# Designing a minibinder for an Actinomyces oxidase family protein

The target is a pyridoxamine 5'-phosphate oxidase family protein from Actinomyces.

Target sequence: MTIPSAITPGTIDVESVLPTVPTLLGPGRRVLLTTVGPDGAPHTQPVLMLADAENRCGYASLLTKATSSKVAHVRSHSRVTLAGSTPQPCWGRFSIEAKARVVEVPQALGGPSVVRIEFELLSARVWVIYSSAPRDNEVFEIPVA

Starting binder sequence: SMSEDEFWELYLYVLAKQPLERLKNDPEYREEVKQYMKERVPPDFYKEFLKEFDKFLKRNGAR

Predicted starting complex, target first:
Amino acid sequence: MTIPSAITPGTIDVESVLPTVPTLLGPGRRVLLTTVGPDGAPHTQPVLMLADAENRCGYASLLTKATSSKVAHVRSHSRVTLAGSTPQPCWGRFSIEAKARVVEVPQALGGPSVVRIEFELLSARVWVIYSSAPRDNEVFEIPVA
Amino acid sequence: SMSEDEFWELYLYVLAKQPLERLKNDPEYREEVKQYMKERVPPDFYKEFLKEFDKFLKRNGAR
């Protein structure tokens, strides 16, 4: 939201607009995944989120080709970051630290070339962006589960 | 433009959301899935989708 503070007296109640992890990583969310390659270099790419296969709190997943570079990266280094923009009504960005692992999928869905990346979420932060104030964004830790 | 990873993630996302029994047994529903993908991917990826969807349907015994 780009509305100046003068238009919204009393400021936005930030806690009332903070997202939850299910709204950040729910099925259909497009977010950025950062993985670490074998040489230690970070690689960031957009991904399309899917729900945890068992609908557990504190977990998320995606499906992808087994030959995708992010799969090789996760196999070599399990710590990853999921990041992106918060959905309305929050005006912000998020970052979620996770431990990722590659999981085989049932033949019915994926065939031999498909895997699931399962994310065990470790921490989640939201930066709320103020458009009308010359100061740092406020940072909030939100529950993963 | 769409990358190969983006295509595969969309394809798998779409398939994962569909009831398998409906995909196997309802040709009109399969045409709806085809139209959904046609609207969202470039023509060369749509051709690839059709090939992969046929393989998926055959693998799963679609009628």
């Amino acid at each position: 939201m780009t509305i100046p503070s003068a238009i919204t007296p009393g400021t936005i109640d930030v806690e009332s607009v903070l997202p939850t992890v299910p709204t950040l990583l729910g099925p259909g969310r497009r977010v950025l995944l950062t993985t670490v390659g074998p040489d230690g270099a970070p690689h960031t790419q957009p991904v399309l989120m899917l729900a945890d296969a068992e609908n557990r709190c504190g977990y998320a997943s995606l499906l992808t080709k087994a030959t995708s570079s992010k799969v090789a990266h996760v196999r070599s280094h399990s710590r990853v970051t999921l990041a992106g923009s918060t959905p309305q009504p929050c005006w912000g960005r998020f970052s979620i630290e996770a431990k990722a692992r590659v999981v085989e999928v049932p033949q019915a869905l994926g065939g031999p070339s498909v895997v699931r990346i399962e994310f065990e979420l470790l921490s989640a932060r939201v930066w709320v962006i103020y458009s009308s104030a010359p100061r740092d964004n406020e940072v909030f830790e939100i529950p993963v589960a | 433009s769409m990358s190969e990873d983006e295509f595969w993630e969309l394809y798998l996302y779409v398939l994962a959301k569909q009831p398998l029994e409906r995909l196997k047994n309802d040709p009109e529903y399969r045409e709806e899935v085809k139209q959904y993908m046609k609207e969202r991917v470039p023509p060369d990826f749509y051709k690839e989708f059709l090939k992969e969807f046929d393989k998926f349907l055959k693998r799963n015994g679609a009628r």

All structures and binding outcomes here are computed predictions, not measurements.

## Round 1: A16S

Problem: After A16S, does the binder attach to the target better than before?

Solution: No, it is predicted to attach far less well. Ala16, in the binder's first helix, rests against Leu50 on a target strand. With serine there, the model cannot place the binder reliably. The added hydroxyl probably suits this greasy spot poorly, and serine also favors helices less than alanine does. The starting design remains the running best.

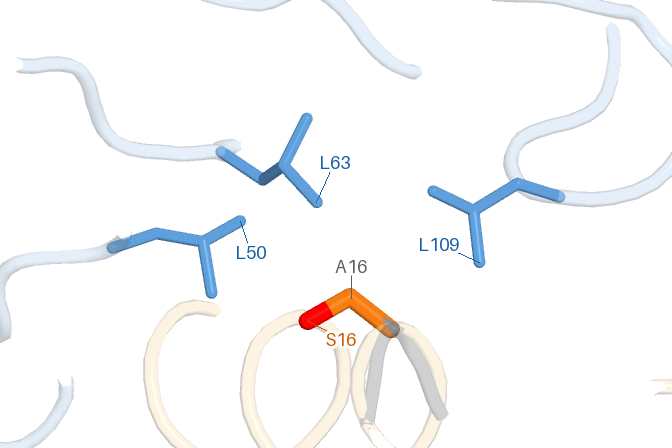
A16S laid onto the earlier design's pose near target Leu50, Leu63 and Leu109, with the old side chain gray, the new one orange and target residues blue. Dashes in these pictures mark polar contacts in a single prediction; the discussion ignores those that don't recur across predictions.

## Round 2: L12K/R59S

Problem: A colleague thinks L12K/R59S binds more poorly than the running best. Is that true?

Solution: Yes, predicted binding is far poorer, and the substitutions are dropped. Binder Leu12, in the first helix, nestles against the target's Leu63, Thr64 and Val114. Arg59, in the fourth helix, only brushes the target around Gln107 and Leu109. The variant has no dependable bound arrangement. Putting a charge into Leu12's largely nonpolar site is a plausible cause, but the two effects cannot be separated.

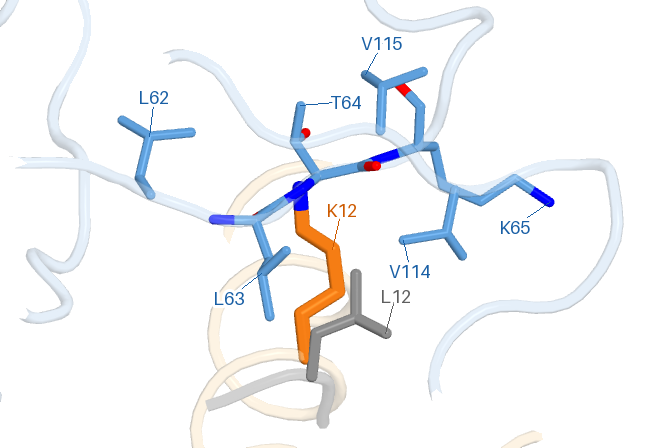
L12K laid onto the earlier design's pose, with target residues including Leu63, Thr64 and Val114.

## Round 3: Y11L/K17M

Problem: Is the Y11L/K17M variant a stronger binder?

Solution: Yes, it is predicted to be stronger. Both positions lie in the binder's first helix. Neither tyrosine nor leucine at position 11 makes lasting contact with the target. Lys17 makes none either, but Met17 reaches the target's Leu50. A flexible, nonpolar side chain covering that leucine could explain the gain, although Y11L may also contribute. Both substitutions are carried forward.

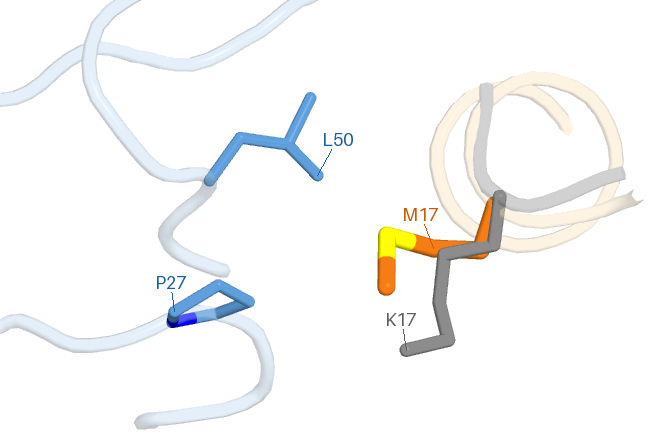
K17M beside target Pro27 and Leu50.

## Round 4: E9D

Problem: Is E9D expected to enhance or reduce affinity?

Solution: It is expected to enhance it. Glu9, in the binder's first helix, lies against target Val47, hydrogen-bonds to the Leu48 backbone and forms a salt bridge with Lys70. Asp9 keeps the salt bridge and trades the other contacts for a hydrogen bond to Thr64. Meanwhile, binder Ala16 settles back against Leu50, and Tyr13 leaves the target's Pro27.

The shorter acid may let the helix sit more snugly while still pairing with the lysine. E9D is kept, so the running best is now E9D/Y11L/K17M.

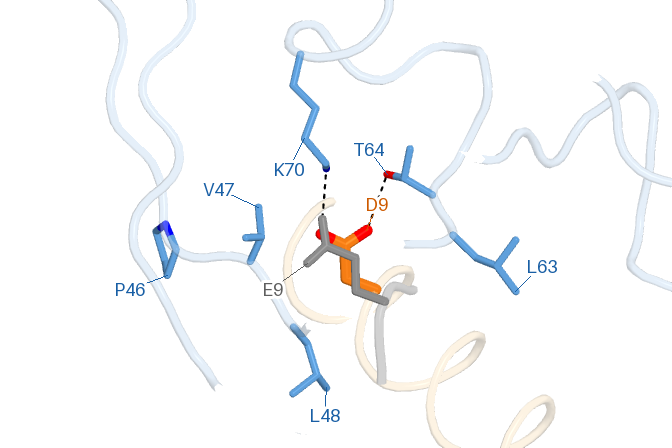
E9D among target residues including Val47, Leu48, Thr64 and Lys70.

## Round 5: D5N

Problem: Does D5N improve binding to the target?

Solution: No, it makes predicted binding much worse. Asp5, early in the binder's first helix, hydrogen-bonds to target Gln45 and Ser68 and forms a salt bridge with Lys70. Asn5 manages only a hydrogen bond to Lys70, and binder Arg59 also stops resting against target Gln107. Asparagine is almost the same shape as aspartate, which suggests that the negative charge is what matters. Asp5 stays.

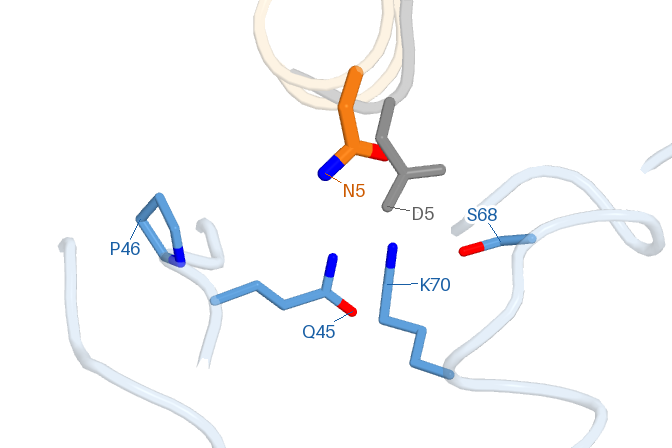
D5N with target Gln45, Pro46, Ser68 and Lys70.

## Round 6: L12F/Y13V

Problem: In what direction, if any, would L12F/Y13V move binding?

Solution: Sharply downward in the prediction, so neither substitution is kept. Binder Leu12 fits against target Leu63, Thr64 and Val114, while neighboring Tyr13 covers Gly28, Leu48 and Leu50. The variant's position on the target is uncertain. Phenylalanine may crowd the first site, and valine, short and less suited to a helix, may leave the second uncovered. Either or both could be responsible.

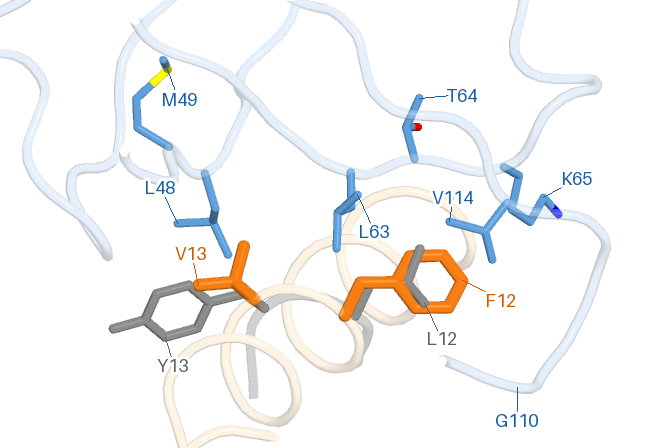
L12F/Y13V with target residues including Leu48, Leu63, Thr64 and Val114.

## Round 7: L12A/R59Y

Problem: Does the binder attach better after L12A/R59Y?

Solution: No, the modelled attachment is far weaker. Of Leu12's partners on the target, Ala12 reaches only Leu63. In the running best, binder Arg59 leans on target Gln107 and hydrogen-bonds to its backbone, whereas Tyr59 keeps the contact without the bond. Binder Ala16 also loses Leu50, and Met17 loses the contact it has by now formed with Pro27.

An underfilled site at position 12 could loosen the helix, but the lost hydrogen bond may matter too. The running best is unchanged.

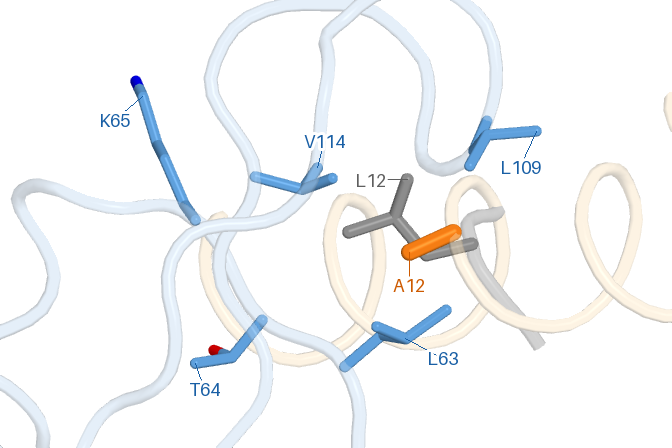
L12A with target residues including Leu63, Thr64 and Val114.

## Round 8: D9S/R59H

Problem: Is a colleague right to suspect that D9S/R59H binds more poorly than the running best?

Solution: Yes, by a wide predicted margin. Binder Ser9 merely grazes target Leu48 and Lys70, without Asp9's salt bridge or its bond to Thr64. His59 gives up Gln107 and lies against the target's Ala108, Leu109 and Gly110.

Elsewhere, binder Glu4 gains a salt bridge to Lys65, and binder Phe56 meets Leu109. These new contacts apparently cannot offset the losses, though the cost cannot be assigned to either substitution alone. Both are discarded.

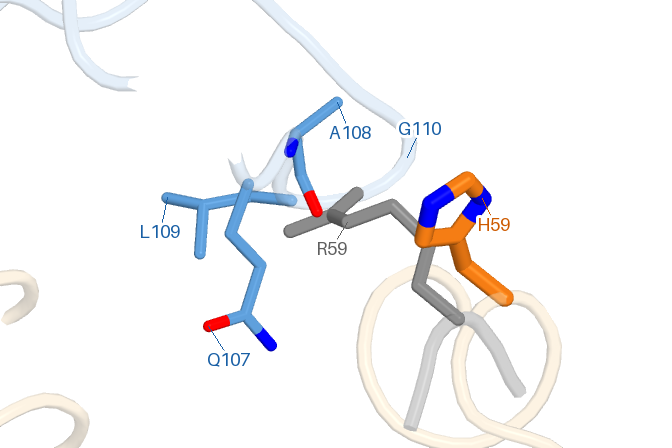
R59H beside target Gln107, Ala108, Leu109 and Gly110.

## Round 9: W8Q

Problem: Is the W8Q variant a stronger binder?

Solution: No, it is predicted to be a much weaker one. Trp8, in the binder's first helix, lies against Lys65 on a target strand. With glutamine, no trustworthy complex emerges. A broad aromatic ring can shelter the hydrocarbon part of a lysine side chain, which the smaller, polar glutamine probably does poorly. Trp8 is retained.

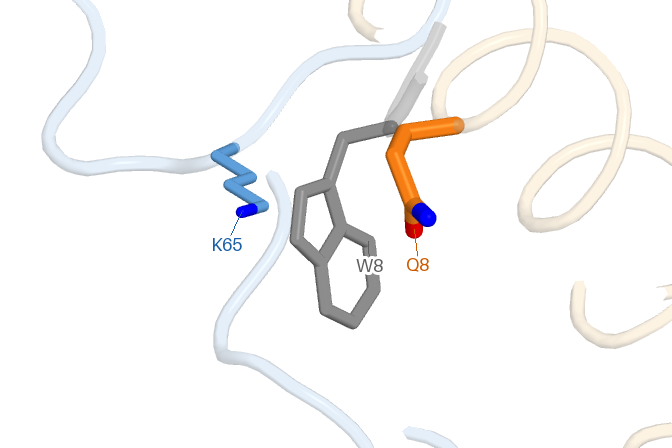
W8Q next to target Lys65.

## Round 10: E6V

Problem: Is E6V expected to be affinity-enhancing or affinity-reducing?

Solution: It is expected to be strongly reducing, so Glu6 stays. This residue in the binder's first helix only skims target Pro46, yet the valine variant cannot be placed with confidence. The contacts do not explain so large an effect. Valine may unsettle the start of the helix, or the lost negative charge may matter.

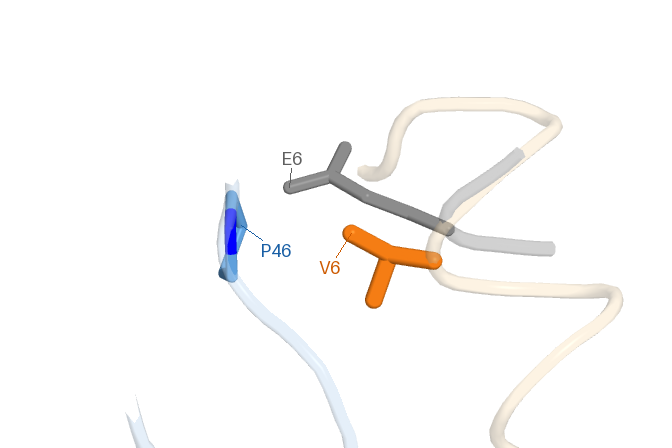
E6V near target Pro46.

## Round 11: D9F

Problem: Does D9F improve binding to the target?

Solution: No, computed binding is far worse. Binder Asp9 engages target Thr64 and Lys70, and with phenylalanine the model finds no convincing way to seat the binder. The bulky ring can supply neither the hydrogen bond nor the salt bridge. Together with the glutamate and serine variants, this suggests that the site prefers an acid. Asp9 is kept.

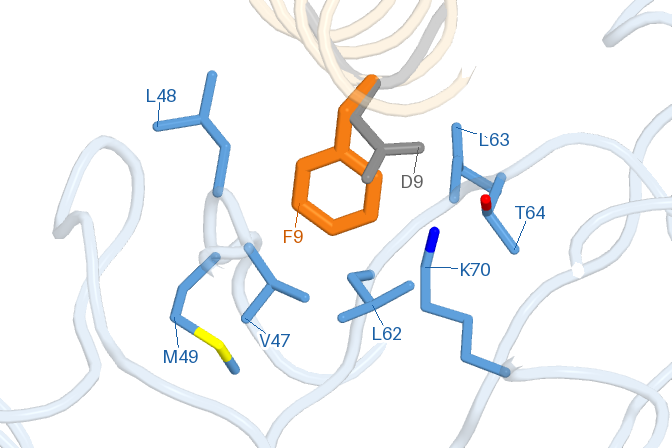
D9F laid onto the earlier design's pose, with target residues including Leu48, Thr64 and Lys70.

## Round 12: D5Q/W8Q

Problem: Which way, if at all, would D5Q/W8Q shift binding?

Solution: Steeply downward, as modelled. The binder gives up both the acid that engages target Gln45, Ser68 and Lys70 and the ring that covers Lys65, and its bound position becomes uncertain. W8Q alone already causes a large predicted loss, so this round says little about glutamine at position 5. Neither substitution goes forward.

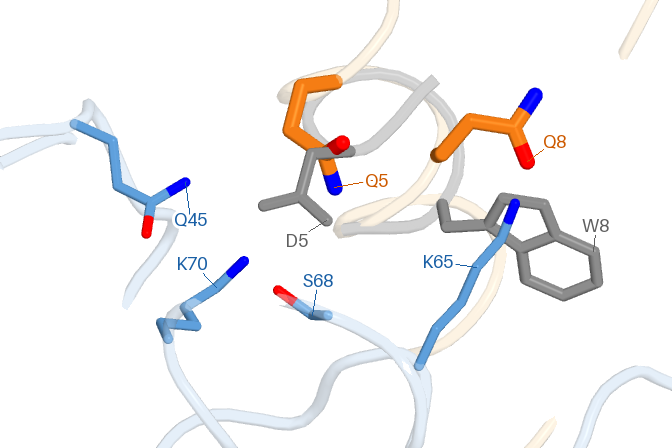
D5Q/W8Q with target Gln45, Lys65, Ser68 and Lys70.

## Round 13: D5M

Problem: After D5M, does the binder hold the target better than before?

Solution: No, its predicted hold is far weaker, and no reliable complex forms in the model. Methionine cannot reproduce binder Asp5's polar links to target Gln45, Ser68 and Lys70. The side chain that suits the nonpolar surface near position 17 seems out of place among these polar partners. Asp5 remains.

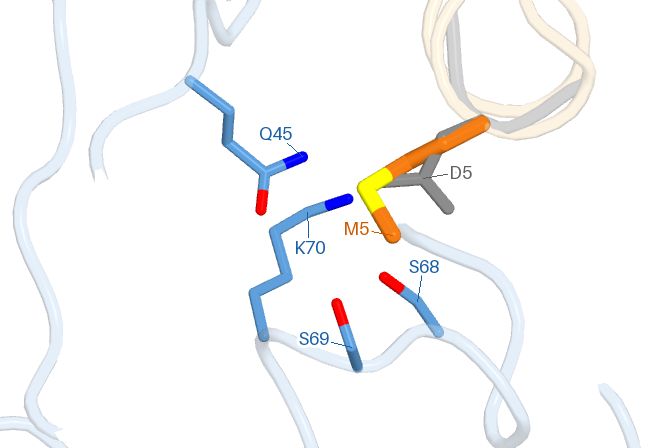
D5M laid onto the earlier design's pose near target Gln45, Ser68, Ser69 and Lys70.

## Round 14: M17F

Problem: A colleague expects M17F to bind more poorly than the running best. Does the prediction agree?

Solution: Yes, predicted binding is much poorer. Binder Met17 spans the target's Pro27, in a loop, and Leu50, on a strand. Phe17 touches only Pro27. Being hydrophobic is apparently not enough here, since methionine can bend to follow a surface that a rigid ring may fit badly. Met17 is retained.

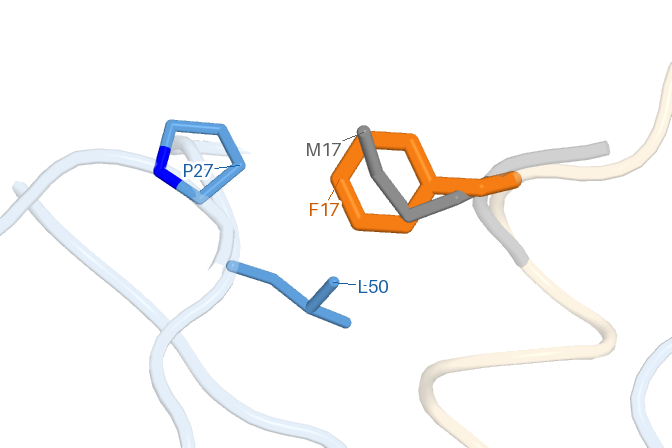
M17F beside target Pro27 and Leu50.

## Round 15: D5F/F56Y

Problem: Does D5F/F56Y make a stronger binder?

Solution: No, it makes a far weaker one in the prediction, and both substitutions are dropped. Binder Asp5 is replaced by a ring that cannot pair with target Lys70. Phe56, in the binder's fourth helix, has only glancing contact with target Ala108 in the running best. The variant's placement is unreliable. Losing the acid fits the other results at position 5, but the effect of F56Y alone is unknown.

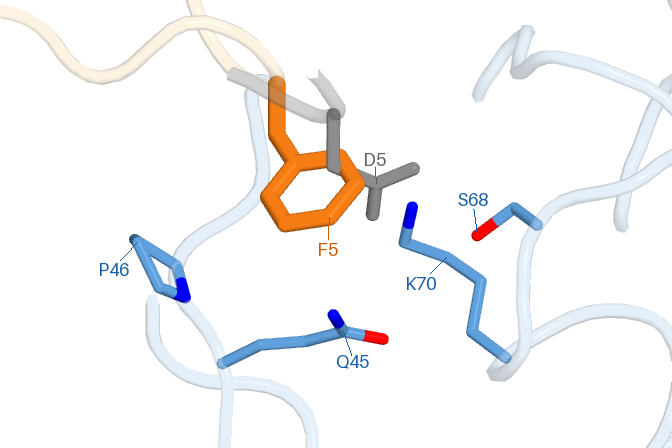
D5F with target Gln45, Pro46, Ser68 and Lys70.

## Round 16: Y13F

Problem: Is Y13F expected to raise or lower affinity?

Solution: It is expected to lower it. Binder Phe13 covers target Gly28, Leu48 and Leu50 just as Tyr13 does, so the contacts do not account for the loss. The tyrosine hydroxyl may help in a subtler way, although no hydrogen bond to the target is seen. Tyr13 stays.

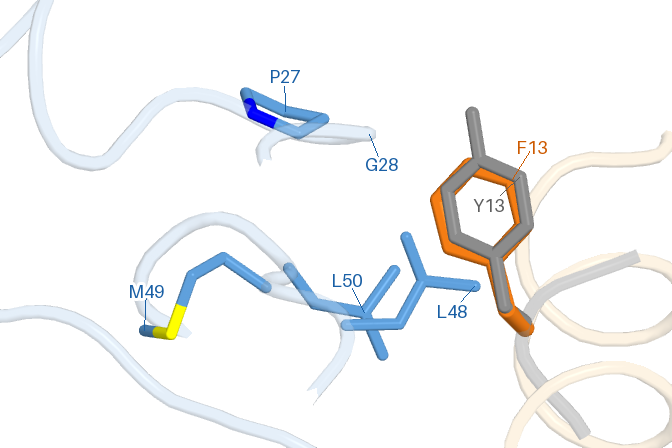
Y13F with target residues including Gly28, Leu48 and Leu50.

## What this target wants from a binder

The best design overall is E9D/Y11L/K17M. It is predicted to bind far better than the starting design, and its interface is modelled with confidence.

Final binder sequence: SMSEDEFWDLLLYVLAMQPLERLKNDPEYREEVKQYMKERVPPDFYKEFLKEFDKFLKRNGAR

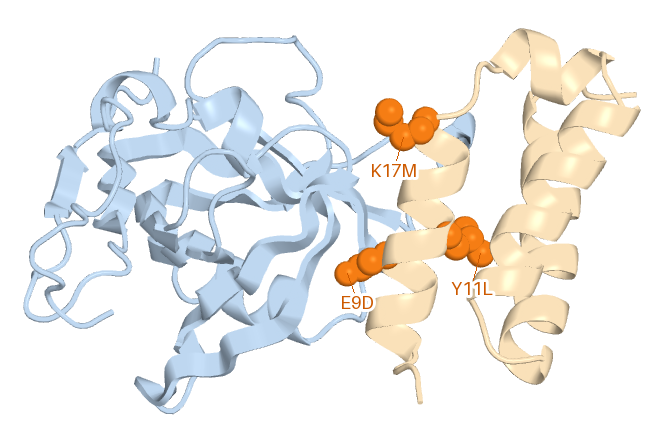
The whole final complex, with the target pale blue, the binder pale orange and the side chains that differ from the start as orange spheres.

The predictions favor a binder whose first helix carries most of the interface. At one end, they favor short acids at positions 5 and 9, both paired with target Lys70. Asp5 also bonds to Gln45 and Ser68, and Asp9 to Thr64. Between them, the broad ring of Trp8 covers target Lys65.

Further along, the predictions favor closely fitted, largely nonpolar side chains. Leu12 meets target Leu63, Thr64 and Val114, and Tyr13 lies over Gly28, Leu48 and Leu50. Small Ala16 and flexible Met17 share Leu50, with the methionine also reaching Pro27.

In the fourth helix, Arg59 and Asn60 hydrogen-bond to the backbone of target Gln107 and Ala108. Their individual value is less certain, because Arg59 changes only alongside other substitutions and Asn60 is never varied. The same caution applies to Leu12, although every variant that replaces it fares far worse.

The predictions argue against neutral residues at positions 5 and 9, glutamine at 8, serine at 16 and phenylalanine at 13 or 17. They also disfavor valine at position 6, even though the glutamate there has little direct contact with the target.